Designing a nanobody against a Fibularhizoctonia DRBM protein

A leucine on the edge of a strand, its backbone open to pairing, marks this site on the DRBM domain-containing protein of Fibularhizoctonia psychrophila. Every structure and outcome here is a model's prediction, untested by experiment.

Target: MSTFRIQLNNYIQDIYRVNDAVTYTQKQIGNVWKVKCYIKDNLYGEATSPTVAEAKENAAEQALIAHRAGKL

Starting nanobody, numbered sequentially along the chain: EVQLQASGGGLVQAGGSLRLSCAASGRTDSIYAMAWFRQAPGKEREFVTAIRWSNGEESYTDSVKGRFTISRDNAKNTVYLEMNSLKPEDTAVYYCATVEQWPLAGGKRYFFKLYWGQGTQVTVSS

Predicted starting complex, target first:
Amino acid sequence: MSTFRIQLNNYIQDIYRVNDAVTYTQKQIGNVWKVKCYIKDNLYGEATSPTVAEAKENAAEQALIAHRAGKL
Amino acid sequence: EVQLQASGGGLVQAGGSLRLSCAASGRTDSIYAMAWFRQAPGKEREFVTAIRWSNGEESYTDSVKGRFTISRDNAKNTVYLEMNSLKPEDTAVYYCATVEQWPLAGGKRYFFKLYWGQGTQVTVSS
């Protein structure tokens, strides 16, 4: 079972054919991490979780779904 | 916040037709696209179709092309999914979604944020 981060990278590479279109930022806020997921400099996902890994997965899932729904 | 109300699901025989609707209410002035997803038991939610709100451009997953049609009524902030030639493999909970477009600071970048509606069950019997 592939992670959402991997699924998002594969999906975006098929569209844009570049290696670095997906980027993440992270920031610790108290006991949790906030992660934002960008595709070509637009924000598509954000999530907060006790771990960076979980927050990245949730942000990537949100971004994958939002880009699919808005892609035409 | 935008709110999405999906309706029109039901039980239908294979080869039959259904029409789903999804009405957006509340904050609707940032809608960029509306879409339908579906989730069959034990499977991940998958994309079905979407429509760009500004110009009406449509997209479809391959398995529904020629059978499903998305349309919109901008005056009612409503999207429709017309499903024809239904097959048992179309059985799923169908979810409406909207993507909103919000400018970020500086005005050159955007936040494309997804919102989910409630699901409506479609069951196609053989």
């Amino acid at each position: 079972m592939s992670t959402f981060r991997i699924q998002l990278n594969n999906y975006i590479q098929d569209i844009y054919r570049v290696n670095d279109a997906v980027t993440y930022t992270q920031k610790q806020i108290g006991n949790v991490w906030k992660v934002k997921c960008y595709i070509k400099d637009n924000l598509y996902g954000e999530a907060t979780s006790p771990t960076v890994a979980e927050a990245k997965e949730n942000a990537a899932e949100q971004a994958l779904i939002a880009h699919r729904a808005g892609k035409l | 916040e935008v709110q999405l109300q999906a309706s029109g699901g039901g039980l239908v025989q294979a080869g039959g037709s259904l029409r789903l609707s999804c009405a957006a209410s509340g904050r609707t002035d940032s809608i960029y696209a509306m879409a339908w997803f579906r989730q069959a038991p034990g499977k991940e939610r998958e994309f079905v179709t979407a429509i760009r709100w500004s110009n009406g451009e449509e997209s479809y997953t391959d398995s529904v092309k020629g059978r499903f049609t998305i349309s919109r009524d901008n005056a009612k902030n409503t999207v429709y999914l017309e499903m024809n030639s239904l097959k048992p493999e179309d059985t799923a909970v169908y979810y409406c979604a909207t993507v909103e477009q919000w400018p970020l600071a500086g005005g050159k970048r955007y936040f494309f944020k997804l919102y989910w509606g409630q699901g409506t069950q479609v069951t196609v019997s053989s």

The binder's CDR3 pairs with the strand at target L43, while its other loops and framework cover a helix around target A69 and the tail beyond. Each trial mutates the incumbent, the best design so far.

Problem: Is binding predicted to be better or worse after A to M at position 33?

Solution: Much worse. This CDR1 alanine grazes target A69 and G70, and with methionine no reliable complex emerges. The longer side chain may not fit these surroundings.

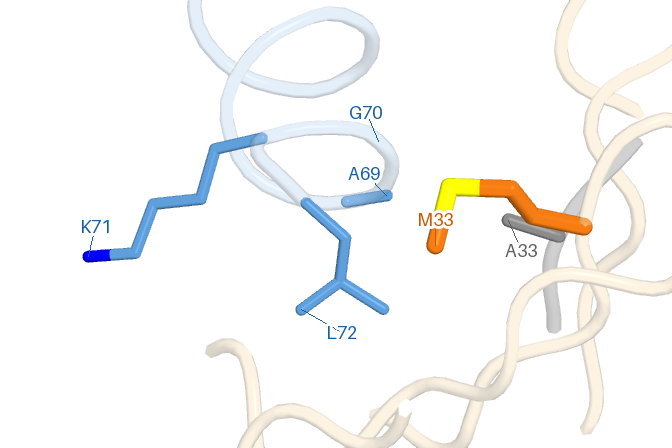
A to M at position 33 near target A69 and G70, with the old side chain gray, the new one orange and the target blue. Here and below, any dashes link polar atoms that lie close in one sampled model; the description keeps to bonds found in a majority of the models.

Problem: Would you expect R to K at position 52, with E to D at 58, to loosen the hold?

Solution: No, the predicted hold is about the same. Both shortened CDR2 residues lose touch with target L72, and binder V99 leaves target A66, apparently at little cost.

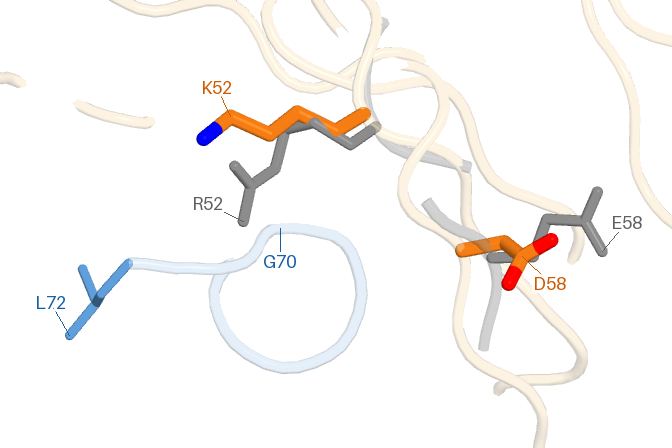
R to K at position 52 and E to D at 58, near target G70 and L72.

Problem: Does K to R at position 108 strengthen or weaken the modelled complex?

Solution: It does neither. This CDR3 position keeps its charge and makes no lasting target contact either way, although binder V99 again leaves target A66.

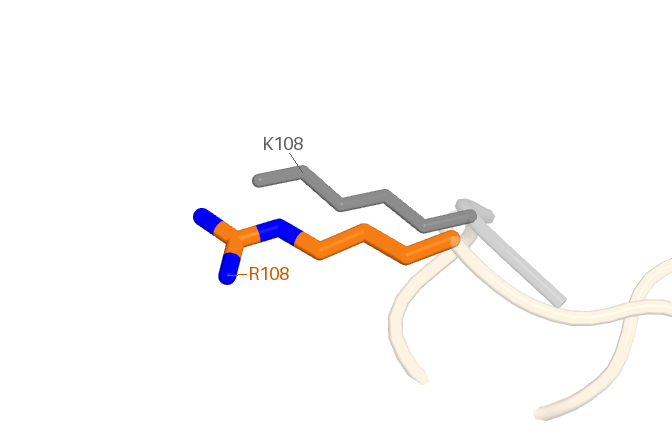
K to R at position 108, with no target residue close enough to draw.

Problem: Is A to V at position 35 predicted to damage the interface?

Solution: Yes, binding likely suffers. Valine still meets target A69, but binder F37 and V99 lose that residue and W116 loses target I65. The bulkier branch may shift the binder, and new framework contacts with target F4, Q7 and E61 do not compensate.

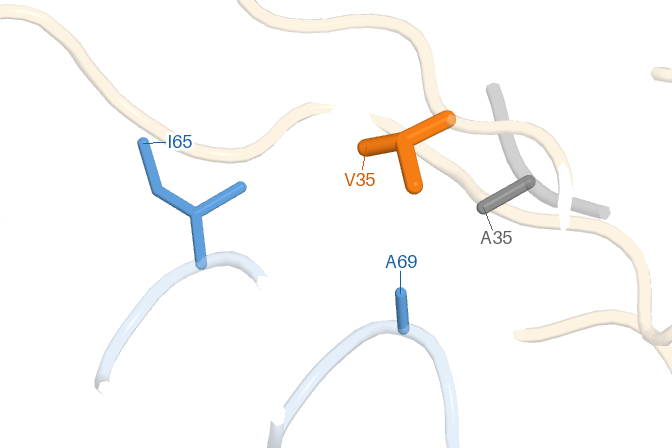
A to V at position 35, near target I65 and A69.

Problem: With R to M at position 52 and E to Y at 58, is the variant a poorer predicted binder?

Solution: No, an equivalent one. Methionine rests on target G70 where arginine rested on L72, and tyrosine, like glutamate, only brushes L72. Neither original charge seems essential.

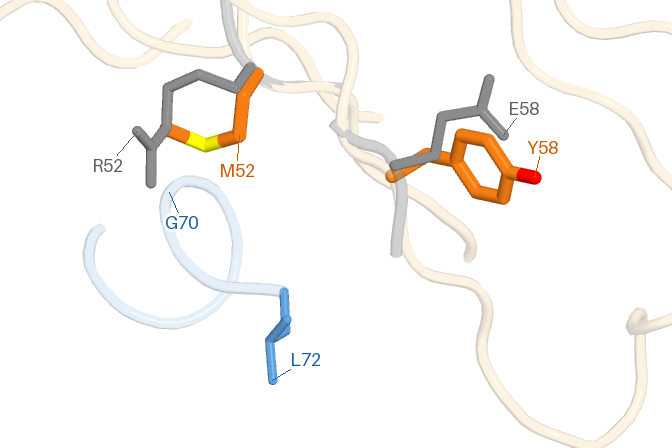
R to M at position 52 and E to Y at 58, near target G70 and L72.

Problem: What happens to predicted binding with V to L at position 99?

Solution: It increases, and this variant becomes the incumbent. The CDR3 residue still lies against target A66 and A69, while binder A35 loses A69. Leucine's extra reach plausibly fills the space over these small alanines better.

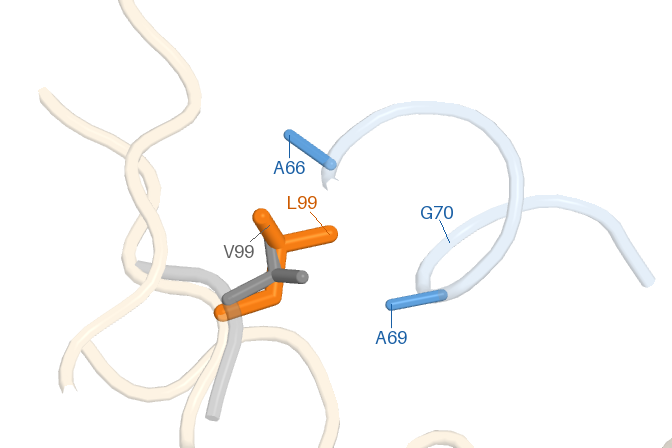
V to L at position 99, near target A66, A69 and G70.

Problem: With L99 in place, is predicted binding better or worse after K to R at position 108?

Solution: Neither, it should be similar. Both side chains again stay clear of the target, and the incumbent keeps lysine.

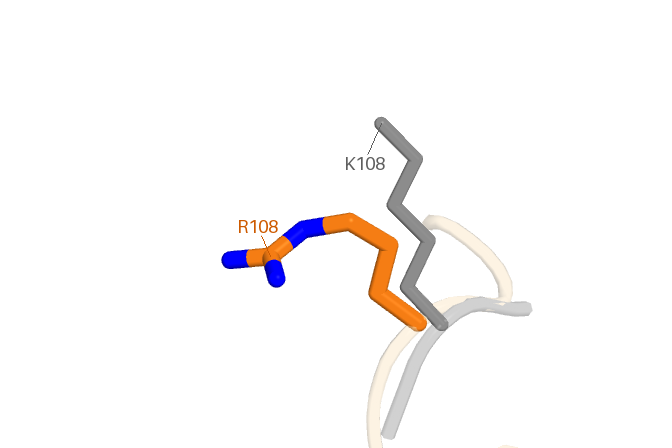
K to R at position 108, with no target residue in range.

Problem: Would you expect Y to T at position 32, with K to Q at 113, to loosen the hold?

Solution: Yes, it loosens in the model. Threonine gives up tyrosine's light touch on target G70, while position 113 in CDR3 still skims target Q62. The lost ring or the lost charge could be responsible.

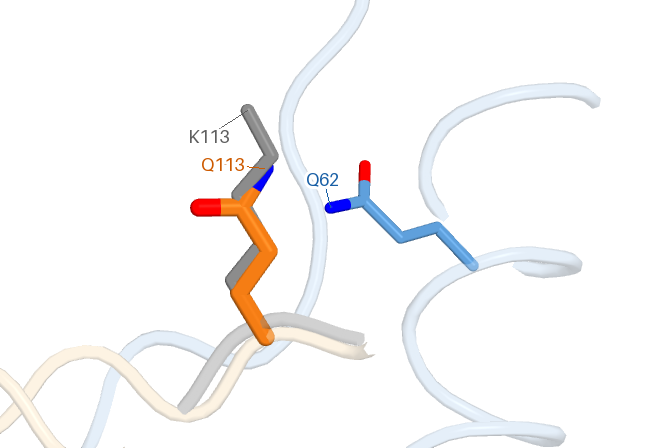
K to Q at position 113, near target Q62.

Problem: Does R to Y at position 52, with E to V at 57, strengthen or weaken the modelled complex?

Solution: It weakens it. Tyrosine keeps arginine's contact with target L72, adds packing on G70 and hydrogen-bonds to its backbone. Valine sits more firmly on L72 than glutamate does. These added contacts leave the decline unexplained.

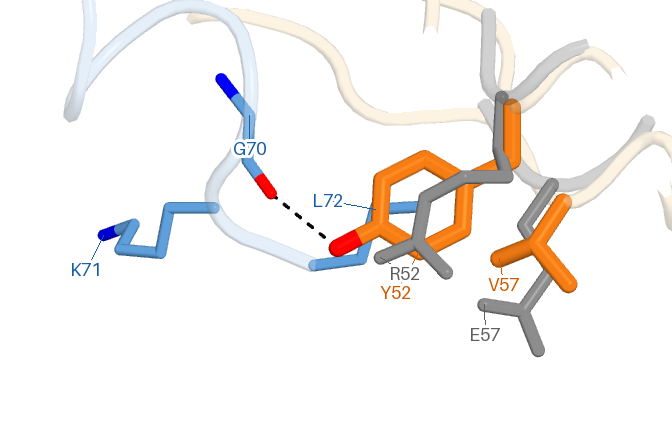
R to Y at position 52 and E to V at 57, near target G70, K71 and L72.

Problem: Is R to S at position 109, with F to I at 112, predicted to damage the interface?

Solution: Yes, binding likely suffers severely, with no dependable pose. In the incumbent, R109 forms a salt bridge with target D41, and F112 lies against target N42 and Y44 while pairing backbones with L43. Losing either the charge or the flat ring could unseat CDR3.

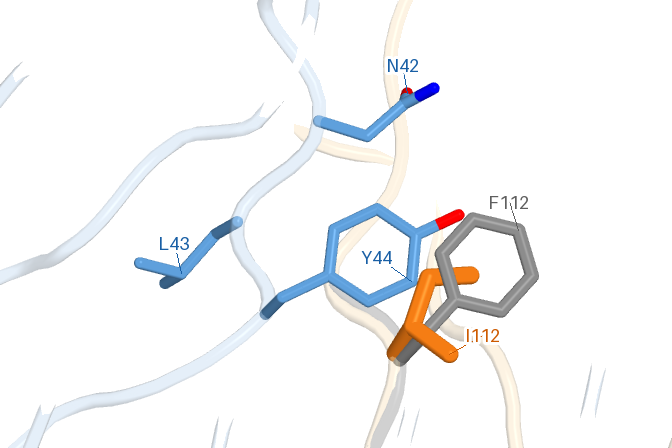
F to I at position 112, near target N42, L43 and Y44.

Problem: With R to K at position 52 and K to N at 113, is the variant a poorer predicted binder?

Solution: Yes, far poorer, and it finds no convincing placement. The original residues rest on target L72 and brush Q62, respectively. Lysine at 52 is tolerated in an earlier pairing, which casts suspicion on N113 without isolating it.

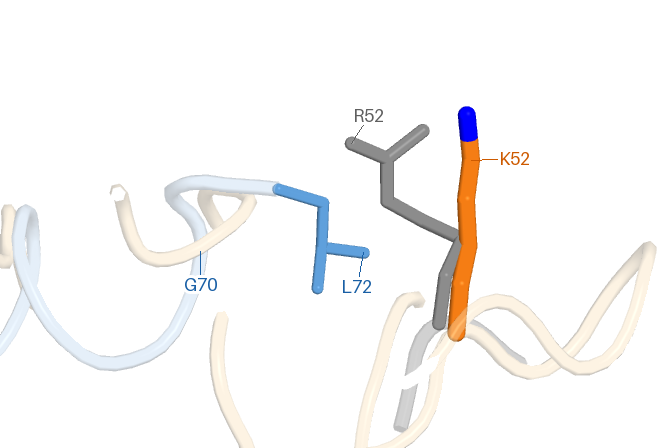
R to K at position 52, laid onto the earlier design's pose near target G70 and L72.

Problem: What happens to predicted binding with E to T at position 58 and F to Q at 111?

Solution: It increases, and both mutations join the incumbent. Position 58 still only grazes target L72. Glutamine keeps phenylalanine's contact with target L43 but drops the one with E46. Removing a greasy ring from beside that acid may help, though either mutation could supply the gain.

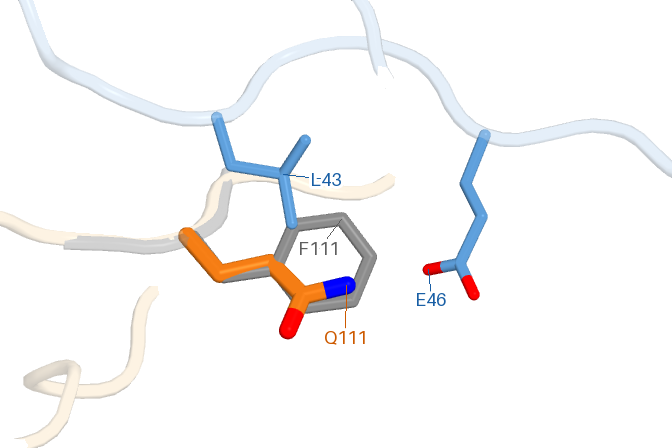
F to Q at position 111, near target L43 and E46.

Problem: Is predicted binding better or worse after Q to L at position 111?

Solution: Worse, apparently. Both side chains lie against target L43, so the contacts do not explain it. A polar tip may suit this spot near target E46 better than a hydrocarbon.

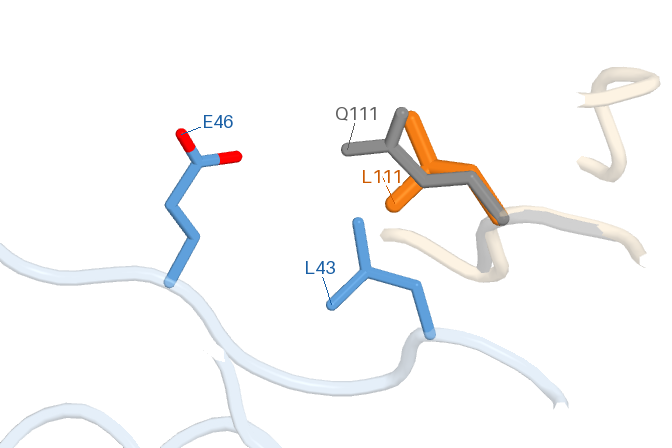
Q to L at position 111, near target L43 and E46.

Problem: Would you expect A to M at position 33, with K to R at 108, to loosen the hold?

Solution: No, the predicted hold tightens, and both are kept. Where alanine skims target A69, methionine settles onto A69 and G70, although binder S59 loses a hydrogen bond to target R68. R108 makes no steady contact and is neutral alone in earlier trials, so methionine is the likelier contributor. Its opposite showing in the starting design suggests that it depends on the other mutations now present.

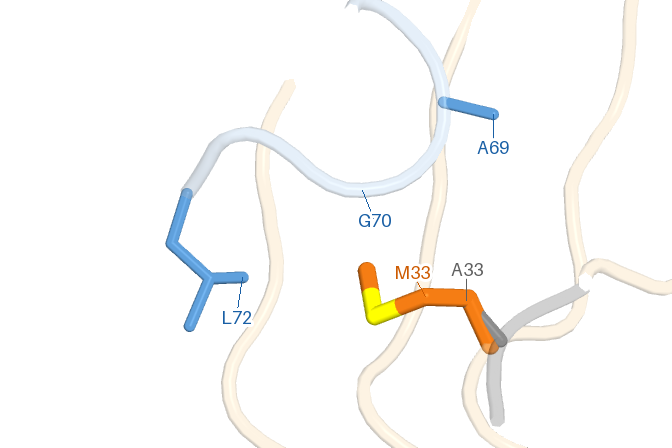
A to M at position 33, near target A69, G70 and L72.

Problem: Does R to T at position 52, with F to W at 112, strengthen or weaken the modelled complex?

Solution: It weakens it greatly, leaving no trustworthy pose. The mutations replace the arginine on target L72 and the phenylalanine on N42 and Y44. Both variants that replace F112 fare badly, hinting at a shape-specific fit, but each carries a second mutation.

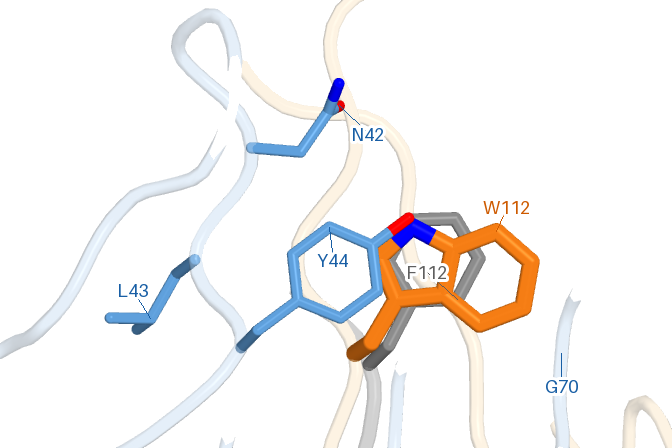
F to W at position 112, near target N42, L43 and Y44.

Problem: Is M to A at position 33, with Q to I at 111, predicted to damage the interface?

Solution: Yes, binding likely suffers. Alanine loses target G70 and hardly reaches A69, while isoleucine, like glutamine, meets target L43. Both the thinner packing and another hydrocarbon at 111 may contribute.

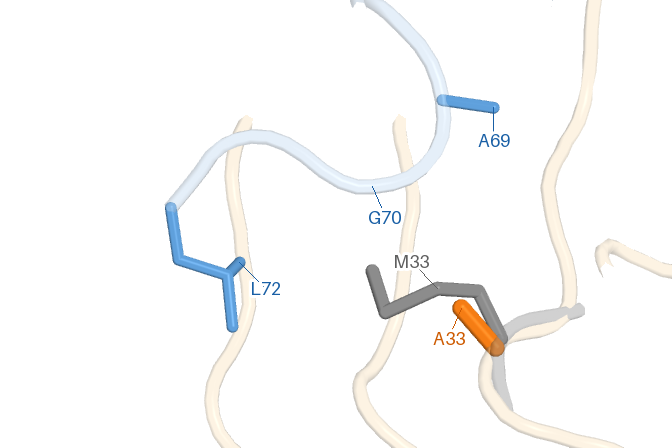
M to A at position 33, near target A69, G70 and L72.

Problem: With L to E at position 104 and Y to S at 110, is the variant a poorer predicted binder?

Solution: Yes, far poorer. In CDR3, glutamate trades leucine's packing on target L43 for a salt bridge with K36 and a hydrogen bond to Y38. Serine preserves tyrosine's backbone bonds to target N42 and L43. The new polar contacts may not repay the loss of two large hydrophobic side chains.

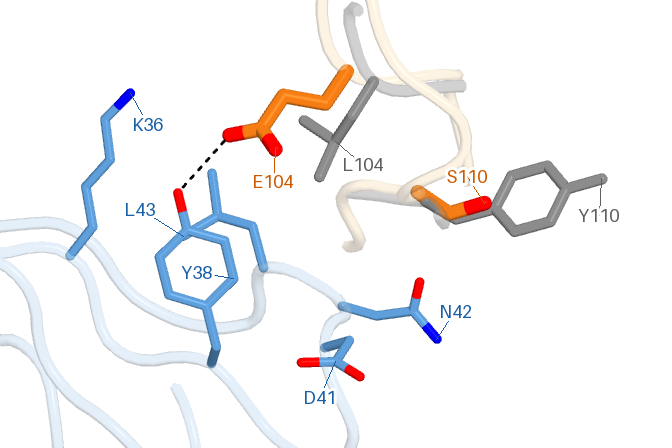
L to E at position 104 and Y to S at 110, near target K36, Y38, N42 and L43.

The best design carries M33, T58, L99, R108 and Q111. It has a confidently modelled interface and is predicted to bind far better than the start.

Final nanobody: EVQLQASGGGLVQAGGSLRLSCAASGRTDSIYMMAWFRQAPGKEREFVTAIRWSNGETSYTDSVKGRFTISRDNAKNTVYLEMNSLKPEDTAVYYCATLEQWPLAGGRRYQFKLYWGQGTQVTVSS

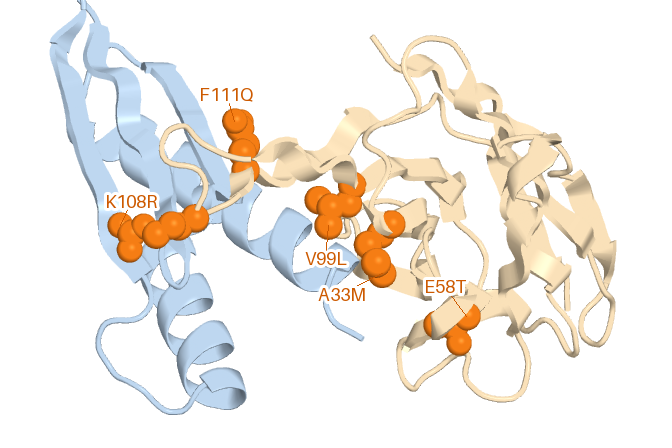
The final complex, target pale blue and binder pale orange, with side chains that differ from the start as orange spheres.

The predictions favor a binder that grips both strand and helix. On the strand, binder positions 110 and 112 pair backbones with target L43, which is flanked by hydrophobic L104 and polar Q111. Binder R109 supplies a positive charge for target D41, and F112 an aromatic ring for N42 and Y44. Over target I65, A66, A69 and G70, the model prefers nonpolar packing from F37, L99, L114, W116 and, in this background, M33, with position 35 kept small.

Position 108 accepts either lysine or arginine, and 52 and 58 tolerate some change. The predictions argue against valine at 35 and leucine at 111 and, from paired mutations only, against disturbing Y32, L104, R109, Y110, F112 or K113. Extra polar contacts do not by themselves bring better predicted binding.